# Fitting a minibinder to the helical surface of ydhR

How do you cover a patch of aliphatic and aromatic side chains without stranding the charges around it? That is the problem posed by this site on the mono-oxygenase ydhR from Alphaproteobacteria. Burying nonpolar surface is usually favorable, but a polar group that loses its water needs another partner.

The target sequence: MIIALVQIPRSPKPPAEAAIKGGLASAPIYREVKGLISKHYLNGEAGGGGVYMFDTAENAQAWFNDEWPAWMESRFGTRPTLTIYDCHVVVDNVAGEVRVDGEPAELPA

Our starting binder, 74 residues long: SIKEKIEEIAKQNKDALYEFLFSQFDGVLPSPFKQFDKNSETFREIMRNALELIGDEYGLTDEEVEELLELAMS

The predicted pose of the binder on its target:
């Protein structure tokens, strides 16, 4: 599993209603992205962004390809940051499980 | 006007229009439009959402959004 953290410095922080509308506008695209497990849309005082969980590094790279940083800079007048992490362990208290590499795991006794 | 700009892009070619509309979404490259079935309701929804974002920023009526949507989907 891969986490891609995108941070887009921008100001001012949009109100929640505008952030929700913008996020929902793009959601149909992200529902169809190959290998995307989830995306969390971020709305903060330091800027916006997203936390993307992908199944593989290949699928993450296909989305965040070499064109992406320059394109984002041209659109927003600022360069986003993109940081890629291996994500092996997930605690999911809504589902009530711990996952290791996408599979439910038992906690050590 | 933004409506005339969109109509002008569409006249040149539809791929340029789709690239322009996809560019309205934060974090989305223009090229992903190629992955979609242009005849799908999902694609129509994406195109409408892009036009509504443009309309919010530059002033399009609901009627103008639907007119431009039919142009995009034609």
């Amino acid at each position: 599993m891969i986490i891609a953290l995108v941070q887009i410095p921008r100001s001012p922080k949009p109100p929640a209603e505008a952030a929700i509308k913008g996020g929902l506008a793009s959601a149909p695209i992200y529902r169809e992205v190959k290998g995307l497990i989830s995306k969390h849309y971020l709305n903060g005082e330091a800027g916006g962004g997203g936390v993307y969980m992908f199944d593989t590094a290949e699928n993450a790279q296909a989305w965040f390809n070499d064109e992406w940083p320059a394109w984002m800079e041209s659109r927003f007048g600022t360069r986003p940051t993109l940081t890629i992490y291996d994500c092996h362990v997930v605690v999911d208290n809504v589902a009530g499980e711990v996952r290791v590499d996408g599979e439910p795991a038992e906690l050590p006794a | 006007s933004i409506k005339e700009k969109i109509e002008e892009i569409a006249k040149q070619n539809k791929d340029a229009l789709y690239e322009f509309l996809f560019s309205q979404f934060d974090g989305v490259l223009p090229s992903p439009f190629k992955q979609f079935d242009k005849n799908s309701e999902t694609f129509r929804e994406i195109m409408r959402n892009a036009l509504e974002l443009i309309g919010d920023e530059y002033g399009l009526t609901d009627e103008e959004v639907e007119e431009l949507l039919e142009l995009a989907m034609s």

Every structure and every shift in binding here comes from computation, with nothing measured at the bench. We compare each mutant with the reference, meaning the best design so far, beginning with the starting binder. Substitutions are always in the binder.

## F25->Y/L53->Y

We begin with two tyrosines. One replaces loop residue F25, which lies against target A25, S26 and I29; the other replaces L53 in helix 4, which touches target A25.

Computed binding goes down. Y25 keeps the same neighbors and Y53 adds a hydrogen bond to the backbone of target G22, but binder D26 loses its salt bridge to target R10, and binder V28 leaves target W63. The disturbed loop may outweigh the new bond.

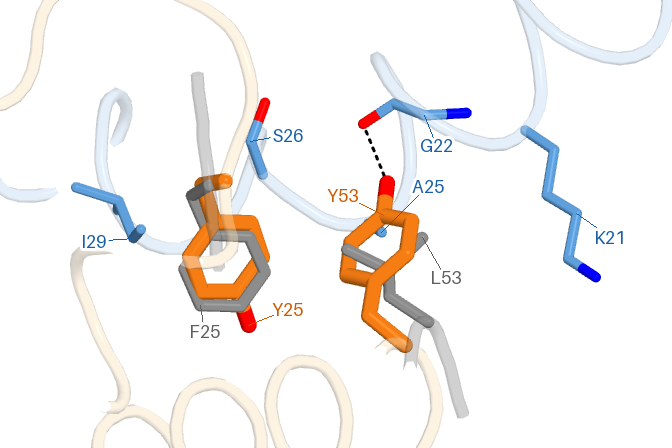
F25->Y/L53->Y near target G22, A25 and I29, with old side chains gray, new ones orange and target residues blue. These views use one predicted model apiece and draw its polar contacts as dashes; some don't hold up in repeat predictions, and the text doesn't count them.

## E8->S/L29->H

E8, in helix 1, has no lasting contact with the target. L29, in the loop, rests against target E67, W68 and W71.

This pair gives a predicted gain and becomes the reference. H29 keeps those neighbors and adds a hydrogen bond to target E67. Offering that carboxylate a partner plausibly helps, although we cannot exclude a contribution from S8.

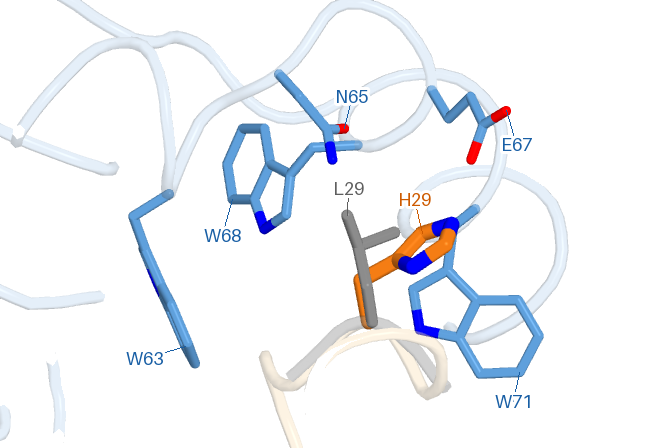
L29->H beside target E67, W68 and W71.

## F22->M/E45->F

Next we remove one ring and add another. F22 in helix 2 touches target I29, and E45 in helix 4 touches target P28.

The mutant is less likely to bind, by the model. Both new side chains keep the old partners, so the contacts do not explain the loss.

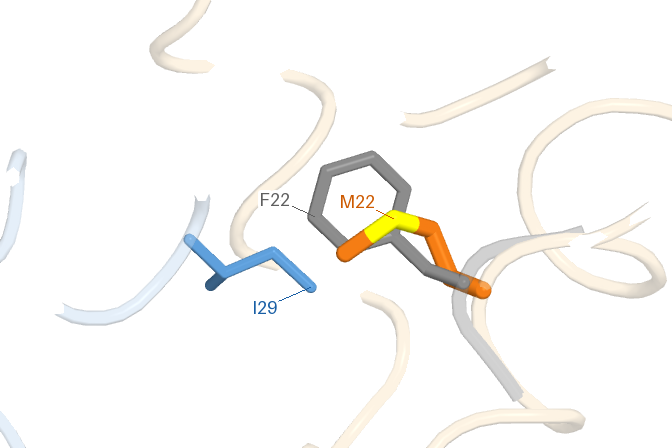
F22->M beside target I29.

## V28->R/E45->Y

Loop residue V28 nestles against target I29 and Y30, and its backbone hydrogen-bonds to target W71. It becomes arginine, while E45, over target P28, becomes tyrosine.

The predicted loss is large, and the model cannot place the binder reliably. A charge among those nonpolar groups is a reasonable suspect, but the tyrosine is not tested separately.

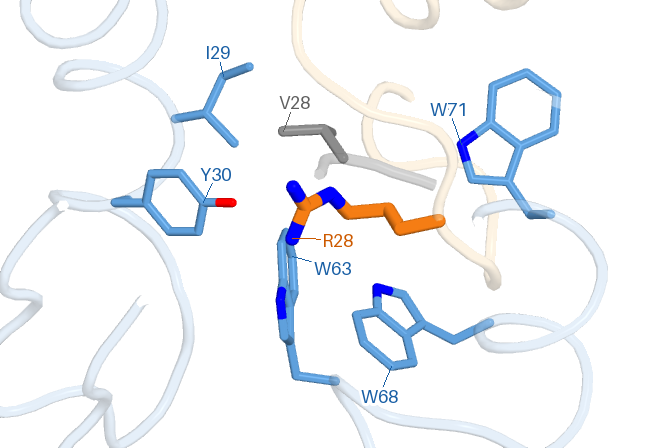
V28->R laid onto the reference pose, near target I29, Y30, W63 and W71.

## P30->Y/F36->L

P30, in helix 3, sits against target W71. F36, in a loop further along, covers target I29 and E32.

Computed binding falls steeply. Neither replacement holds a steady contact, although binder S31 now bonds to target E67 and binder F33 reaches target I29 and W63. Apparently these additions cannot replace the original packing.

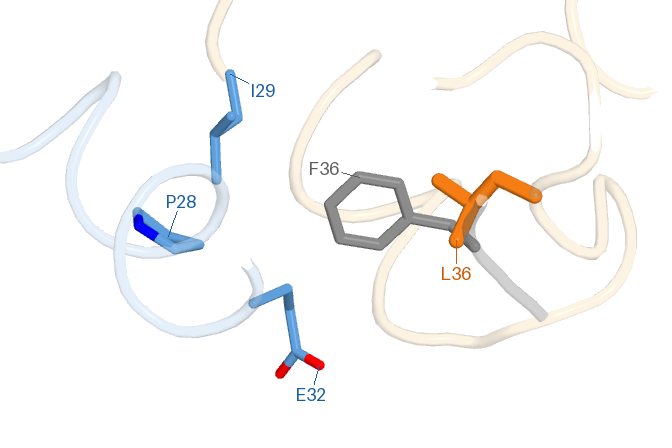
F36->L near target P28, I29 and E32.

## V28->W/D56->E

Now V28, beside target I29 and Y30, grows into tryptophan. D56 in helix 4, which forms a salt bridge with target K21, lengthens by one carbon.

The pair is predicted to be about neutral, so the reference stays. W28 lies against target W71 and makes backbone hydrogen bonds to target Y30 and W68, while E56 preserves the salt bridge. The loop seems able to rearrange around a larger hydrophobic residue here.

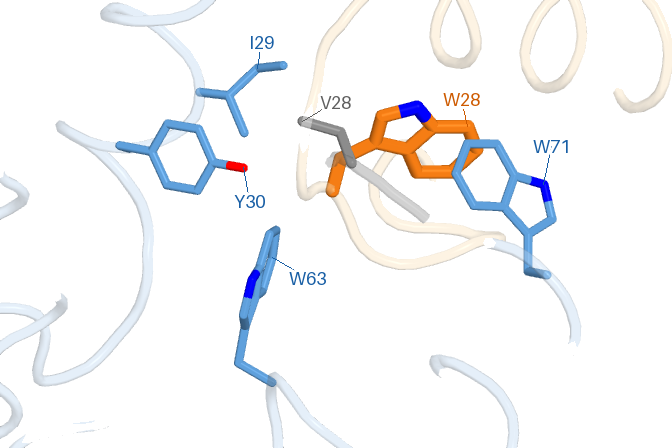
V28->W among target I29, Y30, W63 and W71.

## F22->G/Q24->W/G27->I

In helix 2, F22 contacts target I29 and Q24 grazes target R75. Loop residue G27 lies just within reach of target Y30, W68, M72 and F76.

Together these substitutions are predicted to be deleterious. I27 finds target I29 and Y30, but the binder shifts, and its D26 loses both a salt bridge to target R75 and contact with target F76. Added bulk in the loop or the missing ring at 22 could be responsible.

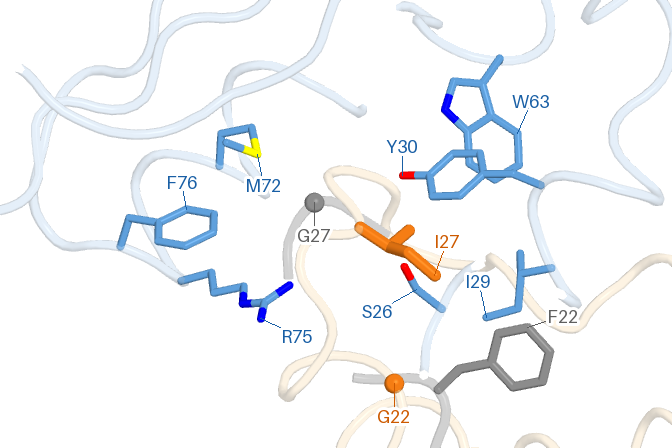
G27->I/F22->G near target I29, Y30, R75 and F76.

## H29->A/P32->M

H29 hydrogen-bonds to target E67 and leans on target W68 and W71. We trim it to alanine, and P32, which meets target W63 from helix 3, becomes methionine.

Computed binding goes up, and we carry both forward. A29 only brushes target W71, M32 stays on target W63, and binder S31 takes over the hydrogen bond to target E67. So histidine is dispensable in this setting, perhaps because the carboxylate still has a partner; methionine may also fit the indole better.

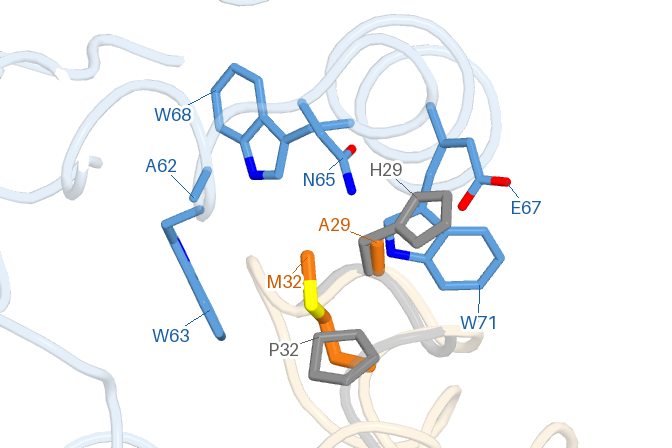
H29->A/P32->M near target W63, E67, W68 and W71.

## F25->K/S31->A

Here lysine replaces the ring covering target A25, S26 and I29, and alanine replaces the helix 3 serine bonded to target E67.

By the model, this mutant is far less likely to bind, and no dependable arrangement emerges. Charging a packing position and deleting a hydroxyl could both be costly.

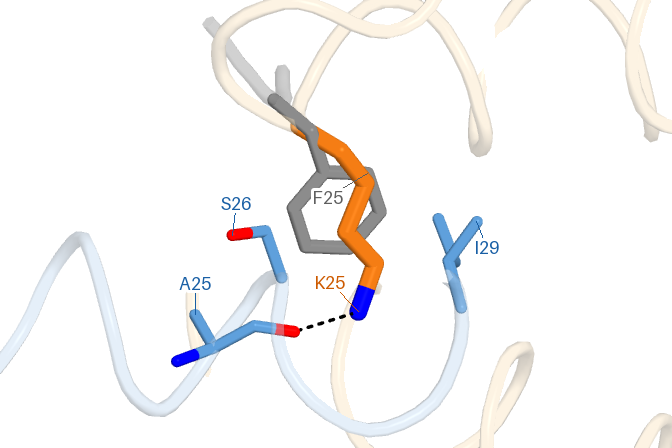
F25->K with target A25, S26 and I29.

## F25->I/P30->I

What about isoleucine, both for F25 over target A25, S26 and I29, and for P30 against target W71?

We get a large predicted loss. I30 still meets target W71, but I25 no longer reaches target I29. Binder D26 trades target R75 and F76 for Y30 and K39, and binder G27 loses its backbone bond to target W68. This suggests that the loop depends on shape as well as hydrophobicity.

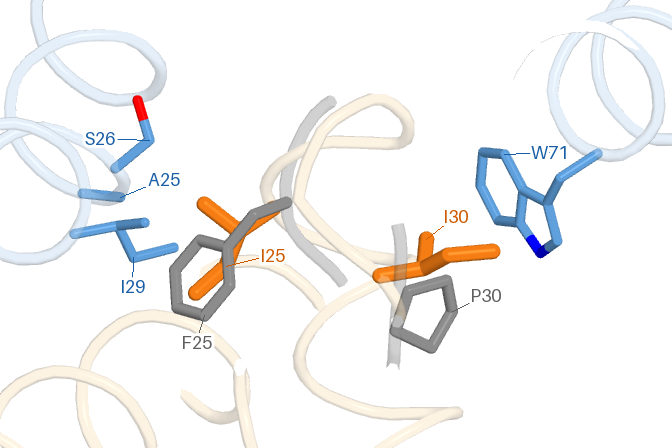
F25->I/P30->I near target A25, S26, I29 and W71.

## F22->W/S23->E/E41->P

F22 touches target I29. Its helix 2 neighbor S23 contacts target W71 and makes a backbone hydrogen bond to target R75. E41, in helix 4, has no regular target partner.

The trio is predicted to be beneficial and becomes our reference. W22 stays on target I29 and E23 on target W71, without the backbone bond. P41 makes no steady contact, but binder T42 now reaches target P28. A broader ring may help, or proline may settle this part of helix 4; we cannot divide the credit.

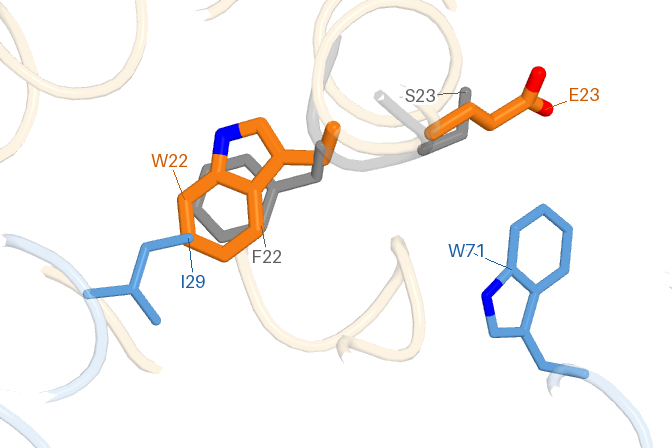
S23->E/F22->W beside target I29 and W71.

## E23->D/F25->Y

We shorten E23, which lies along target W71, and add a hydroxyl to F25, above target A25, S26 and I29.

The result is a predicted loss. D23 exchanges target W71 for a salt bridge and backbone bond with target R75. Y25 keeps its neighbors, but binder V28 loses its backbone bond to target W71. Both mutants carrying Y25 have lost ground, hinting that the hydroxyl is unwelcome, though neither isolates it.

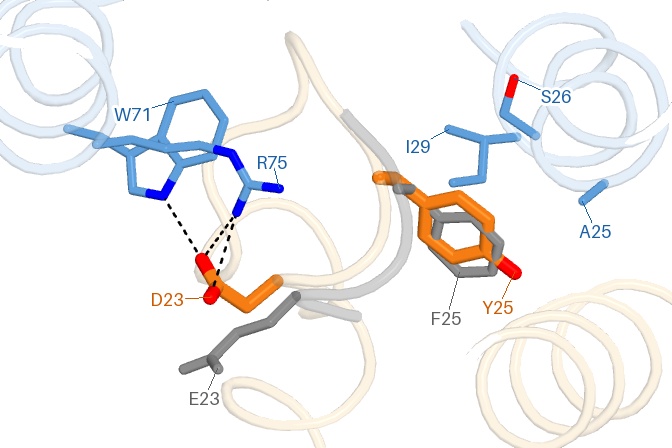
F25->Y/E23->D near target A25, I29, W71 and R75.

## I46->M/N49->V

We move to helix 4. I46 spans target P28 and I29, while N49 touches target A25 and hydrogen-bonds to its backbone.

Computed binding drops sharply. M46 contacts target I29 and E32, and V49 touches target A25 without the hydrogen bond. Binder positions 42, 45 and 46 all let go of target P28, so the original pair probably helps seat this helix.

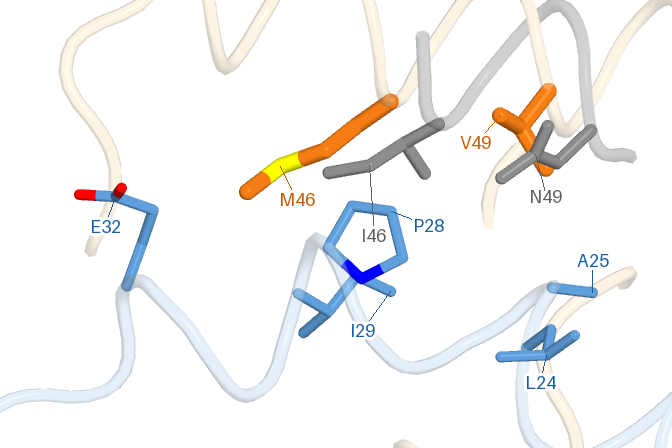
I46->M/N49->V along target A25, P28, I29 and E32.

## W22->V/G27->I

W22 rests on target I29, and the backbone of G27 bonds to target W68. Both become branched aliphatic residues.

This is predicted to be strongly deleterious. V22 has no lasting contact, and I27 only skims target Y30 and W71. Binder E23 loses target W71, and binder D26 loses target R75 and F76. Again, shrinking 22 while enlarging 27 appears to unseat the loop.

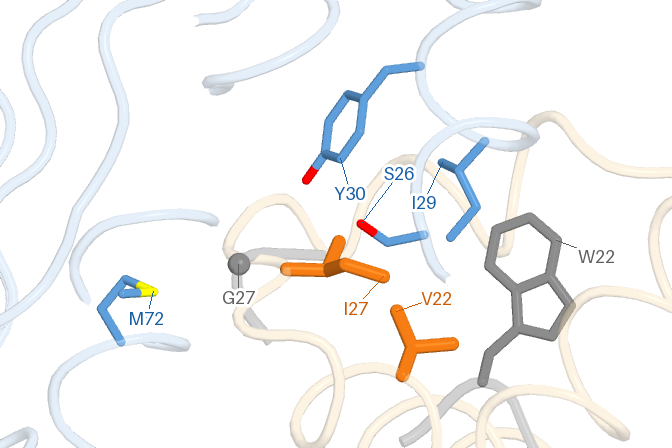
G27->I/W22->V near target S26, I29, Y30 and M72.

## E23->N/F25->A

Asparagine takes the place of E23 against target W71, and alanine that of F25 against target A25, S26 and I29.

The model finds binding much less likely. Both new residues make only glancing contacts, and the binder shifts, moving its D26 from target R75 and F76 toward S26 and Y30. The phenyl ring may normally hold the loop in register.

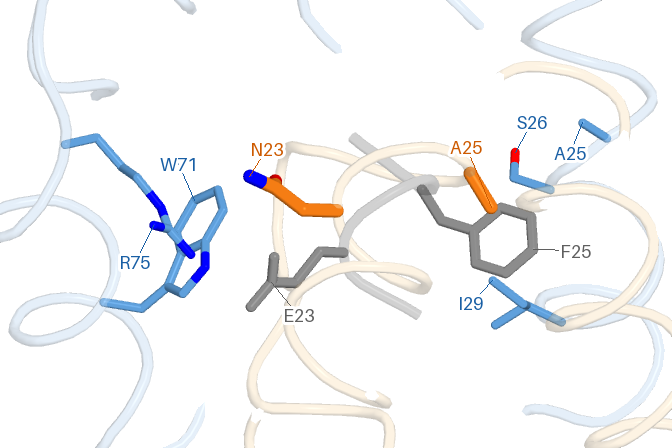
F25->A/E23->N near target S26, I29, W71 and R75.

## G27->V/S31->Y/N49->L

Each of these binder residues makes a hydrogen bond: G27 through its backbone to target W68, S31 to target E67, and N49 to the backbone of target A25.

A heavy predicted loss follows, with no trustworthy pose to inspect. Crowding in the loop and the removal of polar anchors are both plausible causes.

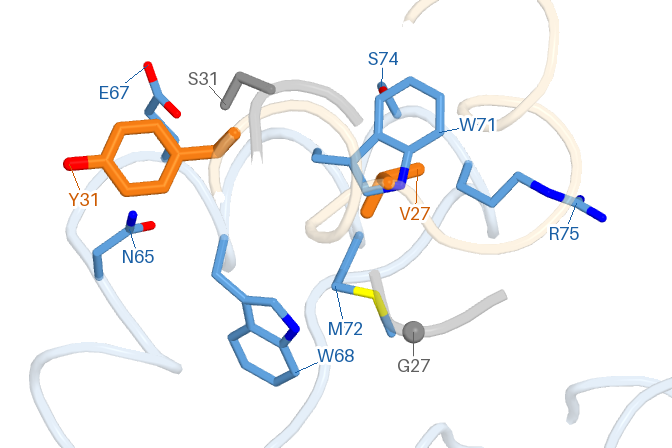
S31->Y/G27->V laid onto the reference pose, near target E67, W68 and W71.

## F25->L/V28->T

F25 covers target A25, S26 and I29. V28 now sits against target Y30 and W63, with its backbone bonded to target W71.

Computed binding goes down a long way. L25 retains the ring's neighbors, while T28 touches target I29 and W63 but lacks the bond to W71. Binder D26 also leaves target F76. Threonine's hydroxyl may suit this hydrophobic spot poorly, and leucine may not fill the space as a flat ring does.

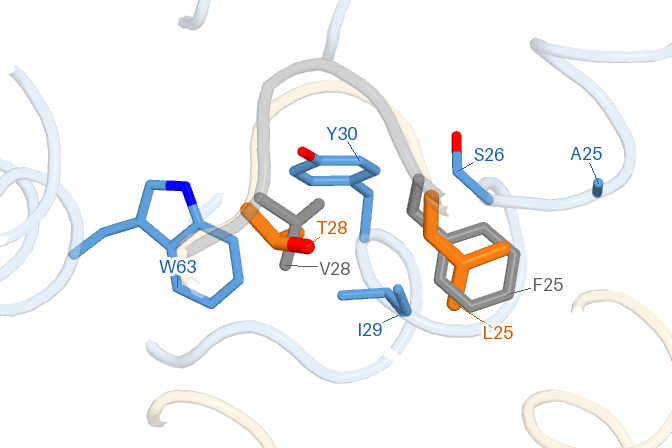
V28->T/F25->L near target A25, I29, Y30 and W63.

## F25->V/G27->L

Valine now replaces F25 over target A25, S26 and I29, and leucine replaces the glycine bonded to target W68.

The mutant is far less likely to bind, by the model, which settles on no credible placement. Lost coverage at 25 and crowding at 27 would fit the earlier mutants; glycine also allows backbone angles that other residues resist.

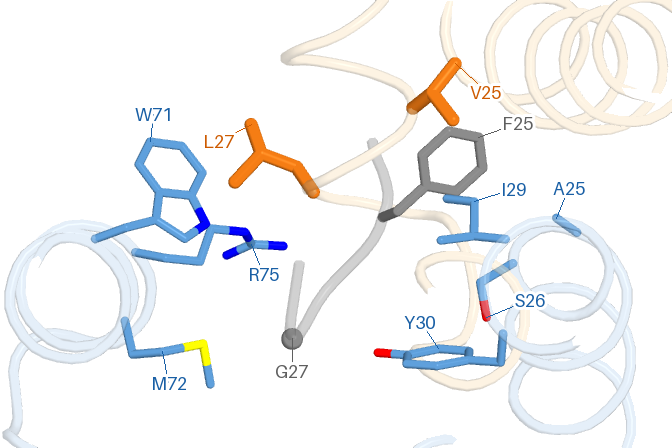
G27->L/F25->V laid onto the reference pose, near target S26, I29, Y30 and W71.

## M32->A/E45->L

M32 in helix 3 contacts target W63, and E45 in helix 4 contacts target P28.

Computed binding is essentially unchanged, and we keep the reference. A32 and L45 hold the same partners, suggesting that neither the long side chain at 32 nor the charge at 45 is essential, unless opposing effects cancel.

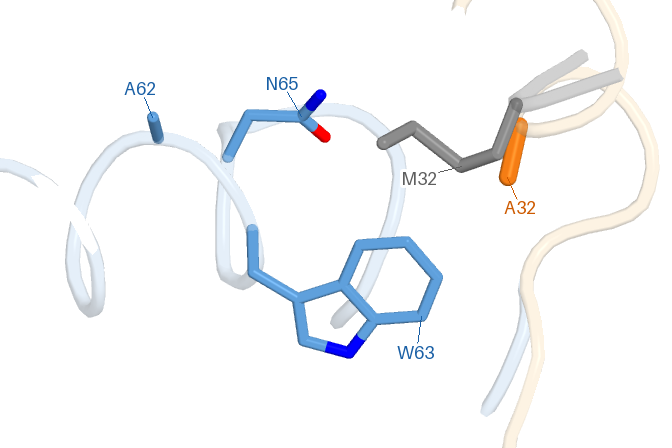
M32->A beside target A62, W63 and N65.

## What this target wants from a binder

The best design carries E8->S/F22->W/S23->E/L29->A/P32->M/E41->P. By the model, it is far more likely to bind than the start, and its interface is predicted with confidence.

Its sequence: SIKEKIESIAKQNKDALYEFLWEQFDGVAPSMFKQFDKNSPTFREIMRNALELIGDEYGLTDEEVEELLELAMS

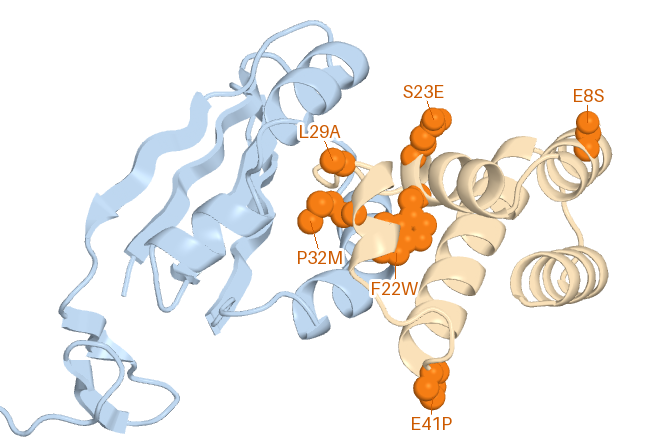
The whole final complex, with the target pale blue, the binder pale orange and side chains that differ from the start as orange spheres.

Because substitutions come in groups, our lessons about single positions are inferences. Above all, the predictions favor a closely fitted binder loop: phenylalanine at 25 over target A25, S26 and I29; aspartate at 26 beside target R75 and F76; glycine at 27, bonded to target W68; and a hydrophobic residue at 28 among the target's aromatic rings. Alanine suffices at 29.

Around that loop, they favor an aromatic residue at 22 on target I29, glutamate at 23 and proline at 30 against target W71, serine at 31 for target E67, and phenylalanine at 36 over target I29 and E32. In helix 4, they favor isoleucine at 46 across target P28 and I29, asparagine at 49 for the backbone of target A25, and an acid at 56 facing target K21. Binder positions 32 and 45 appear more forgiving.

The predictions argue against replacing the ring at 25, adding bulk at 27, putting charged or small polar side chains at 28, or removing the amide at 49. And they warn us that a new contact may be a poor bargain when the loop gives up its existing partners along the way.